Designing an antibody against a Bacillota carrier domain

The target is a carrier domain-containing protein from Bacillota: MERKEIIEKLIEFASLAFKVDASTLSEDTNLNELGTASMQRVSMTASIENEFDVMIPVARFGQFETISKLADYIEEEA

The starting antibody Fv, numbered sequentially along each chain: VH: EVQLVESGGGLVQPGGSLRLSCAASGFDIDDYQIHWVRQAPGKGLEWVAYILAPLNFRYYADSVKGRFTISADTSKNTAYLQMNSLRAEDTAVYYCARGELTEEPPYIDIFTIDYWGQGTLVTVSS VL: DIQMTQSPSSLSASVGDRVTITCRASQSIDEALAWYQQKPGKAPKLLIYSADKLHSGVPSRFSGSRSGTDFTLTISSLQPEDFATYYCQQSFQRPWTFGQGTKVEIK

In silico complex, binder last:
Amino acid sequence: MERKEIIEKLIEFASLAFKVDASTLSEDTNLNELGTASMQRVSMTASIENEFDVMIPVARFGQFETISKLADYIEEEA
Amino acid sequence: EVQLVESGGGLVQPGGSLRLSCAASGFDIDDYQIHWVRQAPGKGLEWVAYILAPLNFRYYADSVKGRFTISADTSKNTAYLQMNSLRAEDTAVYYCARGELTEEPPYIDIFTIDYWGQGTLVTVSS
Amino acid sequence: DIQMTQSPSSLSASVGDRVTITCRASQSIDEALAWYQQKPGKAPKLLIYSADKLHSGVPSRFSGSRSGTDFTLTISSLQPEDFATYYCQQSFQRPWTFGQGTKVEIK
């Protein structure tokens, strides 16, 4: 899967998890600033694991910070 | 007072089905995760599944994936575990439990299971 | 999956003894470890969360600590009501896994 497609999927997942308009998001968006509810971050990890068949350390998810860093991780683990 | 009450356990033949219920009170299941954890007689604890009810997000242990379905009815503040294609190794006391997320330090998401029900026994035997 | 290995499997101790139970994770799990107490015929009860934090209402004789991937539950002065089986659990990544348990018997 190309990085562009990975980023598009991650924007979609963030829009759903944090209940924000996807058009306001980019790969540089800091996910920790979209919301502070841990349930939202954990739900996004579940979408990522299901879509990309990778393992996300749930406890460390907030440390990725941006969609770009998540895409880096996904490319390395896929 | 936080309380979880399981029901629906019983004796069933291999290949059969049961539906367990977990009635919650003292909190809204929309604000927490609901877990199922089982314990075979004389054995340790085994995590089975959880649900994030407002998102209808569900995750299963490999040992039950494809056979068990967790669900929730938020209007009844109740979670369910539908168990199909039961096997002898599914014999256990099934606990439902409340999961809480902590943010310590900020942006670190740690699950804990802070309250447990009393359990309901499922026996799978010919 | 992350494997959690507890030791010892069982122990006997006298009232007033200091009891130490260990749990080793098969990989780094940061502080994402909880300890539970289960008395015979009862559901488990949370004692310690985030490796070293005491859950509300838990007596201060219980404490937890971490050194790398080794986690320790300590009961500073064992009481008769502490007869139970103790489990650790990691919540670093799915599936959440438990240790096999440590049975504490009062002499």

All structures and binding effects here are computed predictions, and none has been tested by experiment.

What happens with heavy-chain Tyr107→Val and light-chain Asp30→Trp together? Tyr107, in CDR-H3, rests against target Asn32 and Gly62, while Asp30, in CDR-L1, forms a salt bridge with target Arg60. The candidate scores below the starting design, and the model cannot place it reliably on the target. Losing either the ring or the negative charge could be responsible.

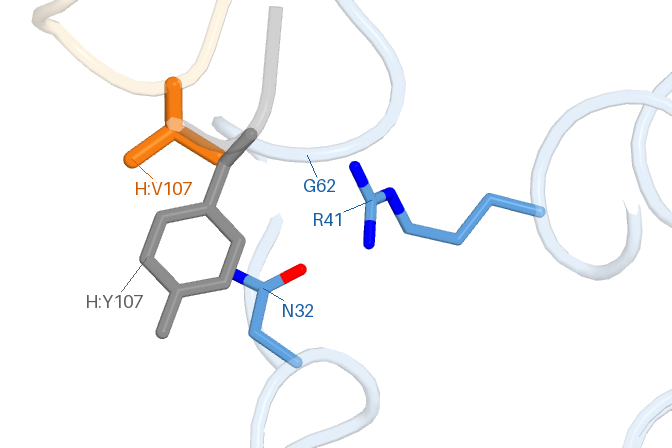
Heavy-chain Tyr107→Val near target Asn32, Arg41 and Gly62, with the old side chain gray, the new one orange and target residues blue. Only one of the repeated predictions is pictured each time, with dashes for its possible hydrogen bonds; the text goes by what most predictions agree on, which may be fewer bonds.

How does light-chain Arg94→Pro fare? This CDR-L3 arginine pairs with target Glu49, hydrogen-bonds to Thr45 and lies against Ala46. The predicted effect is negative, and no dependable binding arrangement emerges. Proline cannot make the salt bridge or donate a hydrogen bond, and it may also distort the loop.

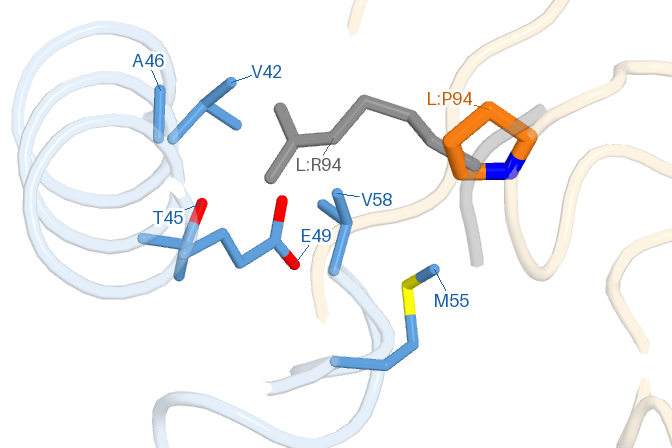
Light-chain Arg94→Pro with target residues including Thr45, Ala46 and Glu49.

What does heavy-chain Tyr32→Leu do? The tyrosine, in CDR-H1, only grazes target Met39. The prediction is essentially unchanged, so the edit is not kept. Leucine grazes the same methionine, suggesting that little depends on this ring.

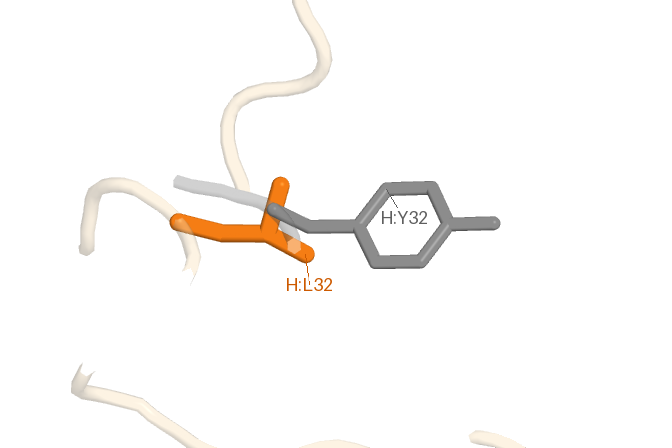
Heavy-chain Tyr32→Leu, with no target residue close enough to be drawn.

What follows from heavy-chain Tyr50→Ala with light-chain Phe92→Val? Tyr50, in CDR-H2, brushes target Val42. Phe92, in CDR-L3, covers target Pro57, Ala59 and Arg60, and its backbone hydrogen-bonds to those of Val58 and Ala59. The pair comes out behind in the prediction, with its placement uncertain. Both edits shrink a side chain and may leave gaps.

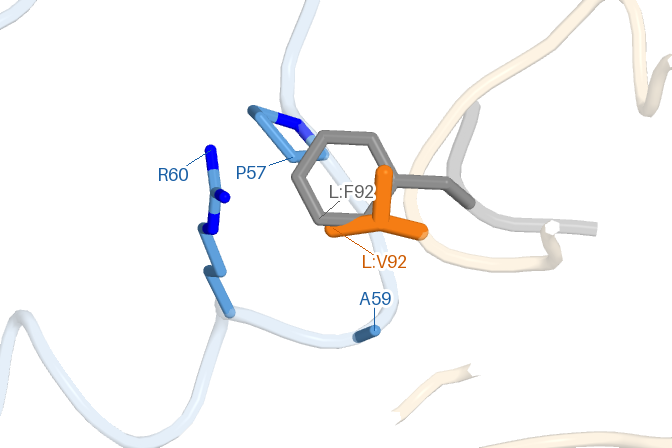
Light-chain Phe92→Val beside target Pro57, Ala59 and Arg60.

What about light-chain Phe92→Glu alone, replacing the ring that lies over target Pro57, Ala59 and Arg60? It is predicted to impair binding, and the model settles on no clear complex. Although Arg60 offers an opposite charge, the proline and alanine probably favor a nonpolar neighbor.

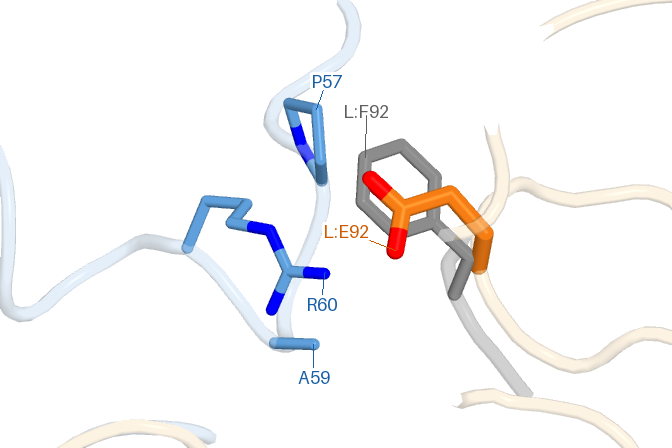
Light-chain Phe92→Glu beside target Pro57, Ala59 and Arg60.

How do heavy-chain Tyr107→Phe and light-chain Phe92→Leu fare together? The tyrosine meets target Asn32 and Gly62, and the phenylalanine covers the Pro57 to Arg60 stretch. The result is a large predicted gain, and this becomes the best design so far, carrying both edits forward. Phe107 keeps Asn32, while Leu92 keeps Pro57 and Arg60 without the earlier backbone hydrogen bonds. Heavy-chain Phe57 also reaches target Asn50, and heavy-chain Asp109 reaches Val58. The interface may seat better with these nonpolar replacements, but neither can be credited alone.

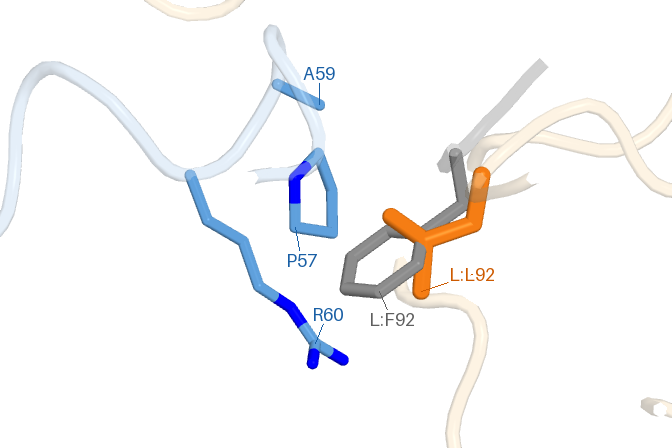
Light-chain Phe92→Leu beside target Pro57, Ala59 and Arg60.

What is the effect of heavy-chain Phe57→Pro with light-chain Asp30→Phe? Phe57, in CDR-H2, lies along a target helix at Ala46, Ser47 and Asn50, and Asp30 pairs with target Arg60. The candidate scores far below the best design so far and cannot be positioned with confidence. Removing a broad packing surface and a salt bridge together probably weakens both sites.

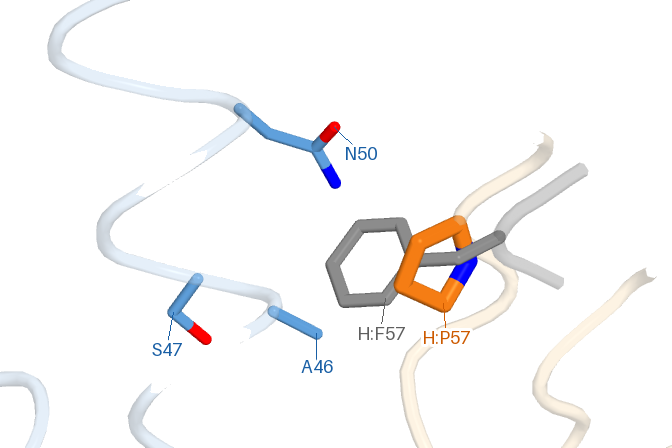
Heavy-chain Phe57→Pro beside target Ala46, Ser47 and Asn50.

What do the heavy-chain CDR-H2 edits Leu52→Gln and Tyr59→Phe bring? Leu52 sits against target Val42, while Tyr59 skims Ala46 and Glu49. They bring a large predicted loss. Gln52 meets target Met39 and hydrogen-bonds to Ser43, and Phe59 settles on Ala46. These new contacts may not repay the lost hydrophobic cover on Val42, though the missing tyrosine hydroxyl could also matter.

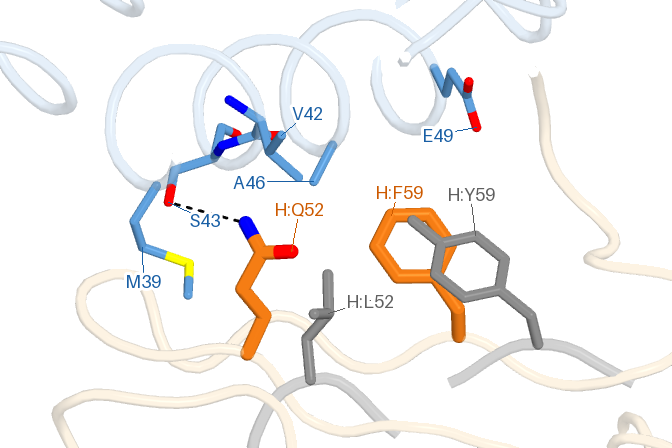
Heavy-chain Leu52→Gln and Tyr59→Phe with target Met39, Val42, Ser43, Ala46 and Glu49.

Where do heavy-chain Phe57→His and light-chain Arg94→Leu lead? Phe57 spans target Ala46, Ser47 and Asn50, and Arg94 pairs with target Glu49. The predicted effect is strongly negative. His57 retains only Ala46, and Leu94 merely brushes target Met55. Reduced helix packing and the lost charge pair are both plausible causes.

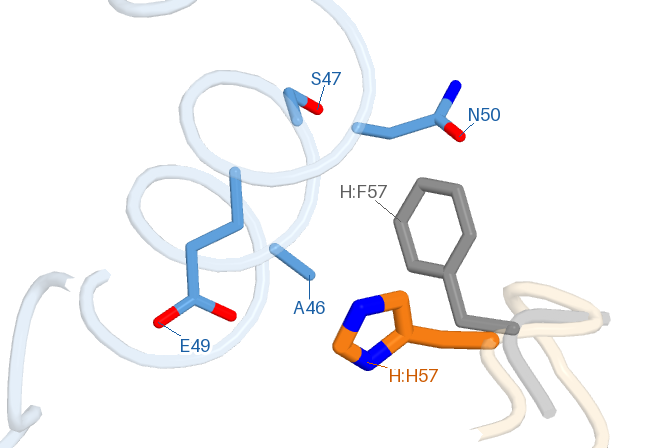
Heavy-chain Phe57→His beside target Ala46, Ser47, Glu49 and Asn50.

What happens with heavy-chain Leu52→Arg and light-chain Leu92→Trp? The first leucine contacts target Val42, and the second contacts Pro57 and Arg60. The candidate comes out far behind in the prediction, without a trustworthy placement. Arginine brings charge to a hydrophobic contact and tryptophan adds considerable bulk, so either might disturb the fit.

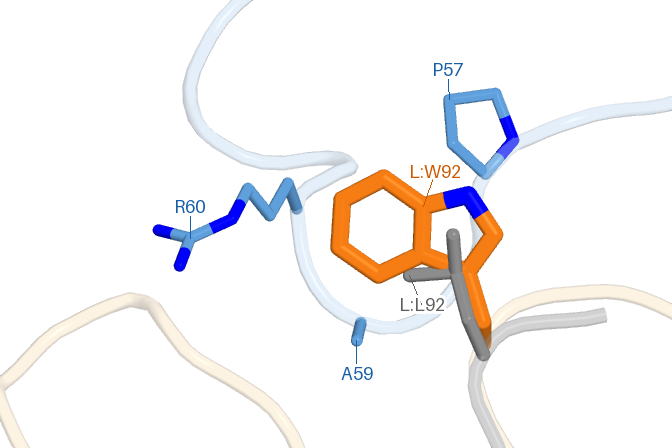
Light-chain Leu92→Trp beside target Pro57, Ala59 and Arg60.

How does heavy-chain Leu101→Phe combine with light-chain Leu92→Val? Leu101, in CDR-H3, rests on target Ser38 and Val42, and Leu92 on Pro57 and Arg60. The combination is predicted to impair binding greatly. Phe101 contacts Val42 and Val58, while Val92 trades Pro57 for Ala59. Heavy-chain Asp109 loses its backbone hydrogen bond to target Ala59, suggesting that the altered shapes displace CDR-H3.

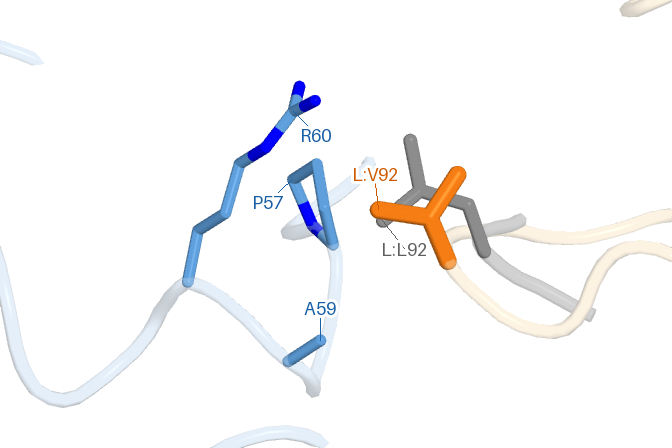
Light-chain Leu92→Val beside target Pro57, Ala59 and Arg60.

What comes of heavy-chain Tyr59→His and Glu103→Asp? Tyr59 lightly touches target Ala46 and Glu49, while Glu103, in CDR-H3, forms a salt bridge with target Arg41. The candidate scores below the best design so far. His59 still skims Glu49, but Asp103 only grazes Ser38, and heavy-chain Leu52 and Leu101 lose their packing against Val42. Aspartate keeps the charge yet may be too short to reach Arg41.

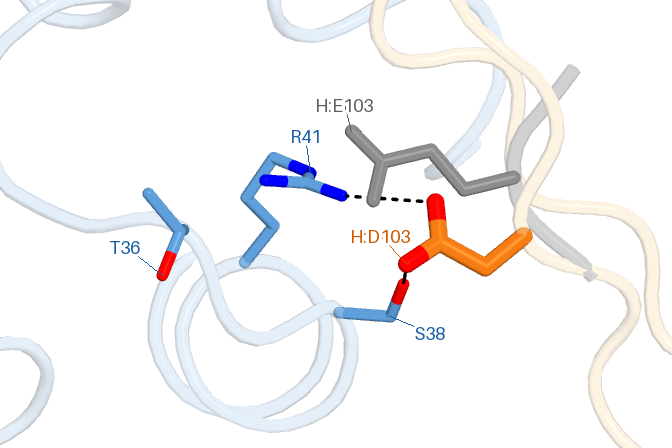
Heavy-chain Glu103→Asp near target Thr36, Ser38 and Arg41.

What does light-chain Ile29→Val do? This CDR-L1 isoleucine makes only glancing contact with target Arg60. The edit is predicted to improve binding and joins the best design so far. Val29 has no lasting target contact, although heavy-chain Leu101 now reaches target Met39. The local contacts do not explain the gain, which may be indirect.

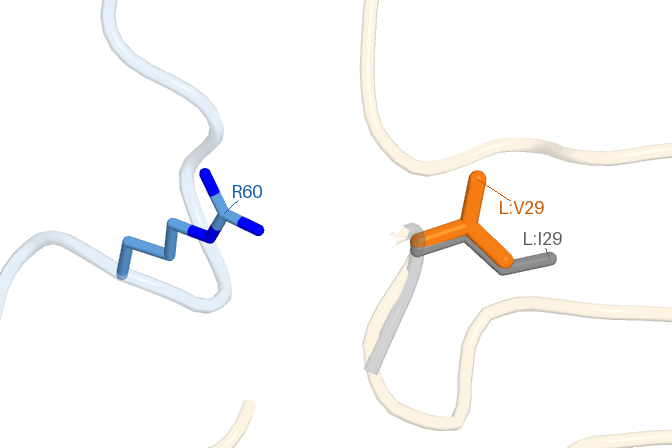
Light-chain Ile29→Val near target Arg60.

How do heavy-chain Phe57→Tyr and Leu101→Ser fare? Phe57 lies on target Ala46, Ser47 and Asn50, and Leu101 covers Ser38, Met39 and Val42. The prediction shows a large loss. Tyr57 keeps only Ala46, and Ser101 has no steady partner. Heavy-chain Glu103 also loses its bridge to Arg41, and heavy-chain Asp109 its hydrogen bond to Ser38. Leucine may brace these polar contacts, though the tyrosine's share in the loss is unknown.

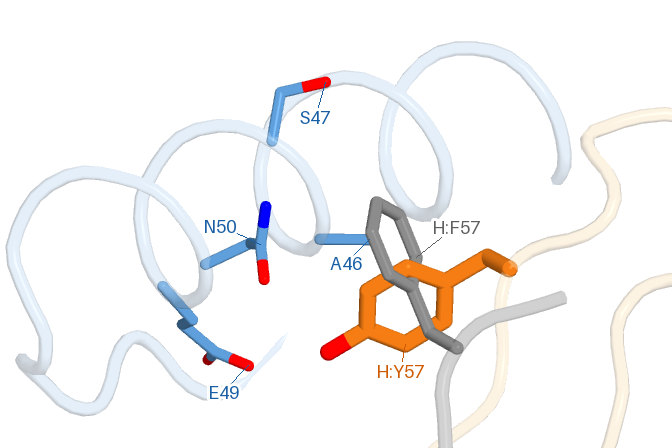
Heavy-chain Phe57→Tyr beside target Ala46, Ser47, Glu49 and Asn50.

What about heavy-chain Phe111→Leu with light-chain Arg94→His? Phe111, in CDR-H3, contacts target Val42 and Val58, and Arg94 pairs with Glu49. This candidate scores far below the best design so far. Leu111 no longer holds either valine, while His94 hydrogen-bonds to Glu49 and touches Val58. Leucine may lack the ring's reach, and mostly neutral histidine is probably a poor substitute for arginine's charge.

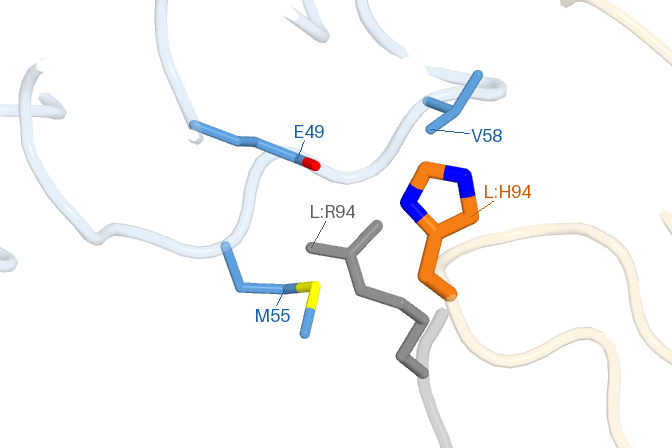
Light-chain Arg94→His with target Glu49, Met55 and Val58.

What follows from heavy-chain Glu103→Thr and light-chain Leu92→Asp? Glu103 hydrogen-bonds to target Ser38 and pairs with Arg41, while Leu92 rests on Pro57 and Arg60. The predicted effect is large and negative. Thr103 only brushes its former partners, and Asp92 forms a salt bridge with Arg60 but leaves Pro57. The new bridge apparently cannot make up for the lost bridge and nonpolar packing.

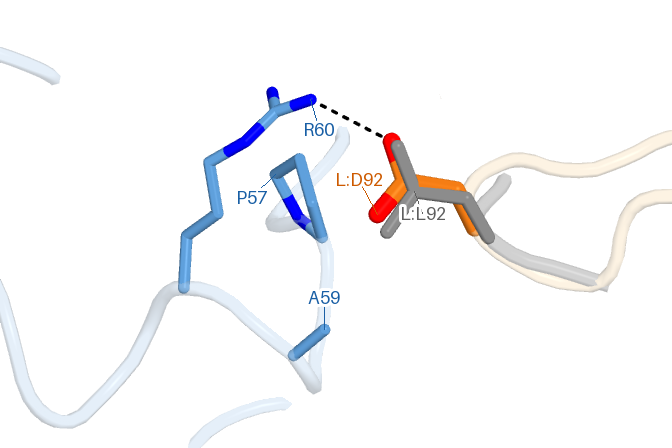
Light-chain Leu92→Asp beside target Pro57, Ala59 and Arg60.

What does light-chain Asp30→Gly do on its own, in place of the salt bridge to target Arg60? It comes out far behind in the prediction. Gly30 makes no sustained contact with the target. This single edit points to the charge pair as important, although glycine may also loosen the loop.

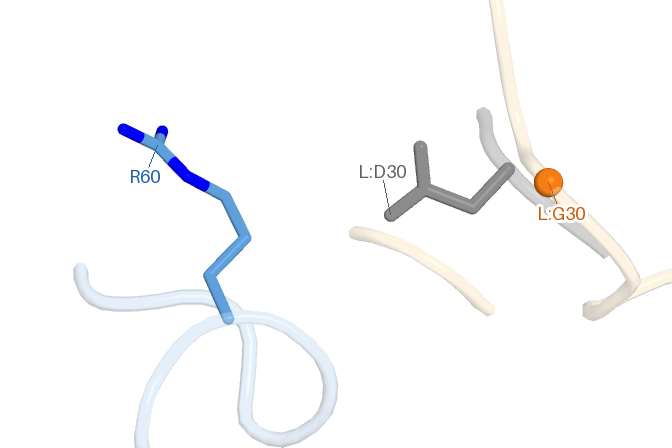
Light-chain Asp30→Gly near target Arg60.

How do heavy-chain Asp31→Asn and light-chain Ala32→Val fare? These residues sit in CDR-H1 and CDR-L1, and neither touches the target consistently. The pair gives a predicted gain, and both edits are kept. Asn31 now grazes target Met39, and Val32 grazes Ala59. Removing a charge and adding a little nonpolar bulk may suit these edges, but such light contacts do not settle the cause.

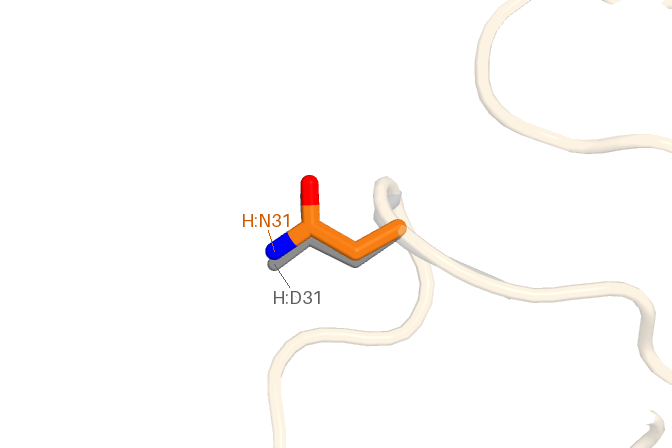
Heavy-chain Asp31→Asn, with no target residue close enough to be drawn.

That candidate is the best overall, scoring far above the start with a confidently modeled interface. It carries heavy-chain Asp31→Asn and Tyr107→Phe, plus light-chain Ile29→Val, Ala32→Val and Phe92→Leu.

Its sequence is: VH: EVQLVESGGGLVQPGGSLRLSCAASGFDIDNYQIHWVRQAPGKGLEWVAYILAPLNFRYYADSVKGRFTISADTSKNTAYLQMNSLRAEDTAVYYCARGELTEEPPFIDIFTIDYWGQGTLVTVSS VL: DIQMTQSPSSLSASVGDRVTITCRASQSVDEVLAWYQQKPGKAPKLLIYSADKLHSGVPSRFSGSRSGTDFTLTISSLQPEDFATYYCQQSLQRPWTFGQGTKVEIK

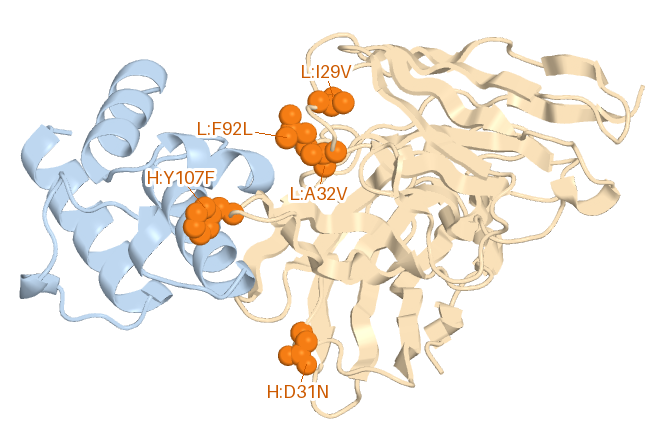
The final complex, with the target pale blue, the antibody pale orange and side chains that differ from the start as orange spheres.

For this target, the predictions favor a hydrophobic center flanked by matched charges. Heavy-chain Leu52, Leu101 and Phe111 cover target Val42, with Leu101 also reaching Ser38 and Met39. Heavy-chain Leu55 meets target Ser43, Phe57 lies on Ala46 and Asn50, and Phe107 rests on Asn32 and Arg41. Over target Pro57 and Arg60, light-chain position 92 does best in the predictions as leucine, introduced together with heavy-chain Phe107.

Around this center, the favored designs keep acidic heavy-chain Glu103 and Asp109 facing target Arg41, acidic light-chain Asp30 facing Arg60, and basic light-chain Arg94 facing Glu49. Heavy-chain Asp109 also hydrogen-bonds to target Ser38 and to the backbone of Ala59.

The predictions argue against removing or shortening these charged partners, making the hydrophobic contacts polar, or placing an acid at light-chain position 92. Much of that evidence comes from paired edits, and is most direct for light-chain positions 30, 92 and 94. What they favor is modest adjustment of shape, especially at the edges, with the salt bridges and hydrophobic cover intact.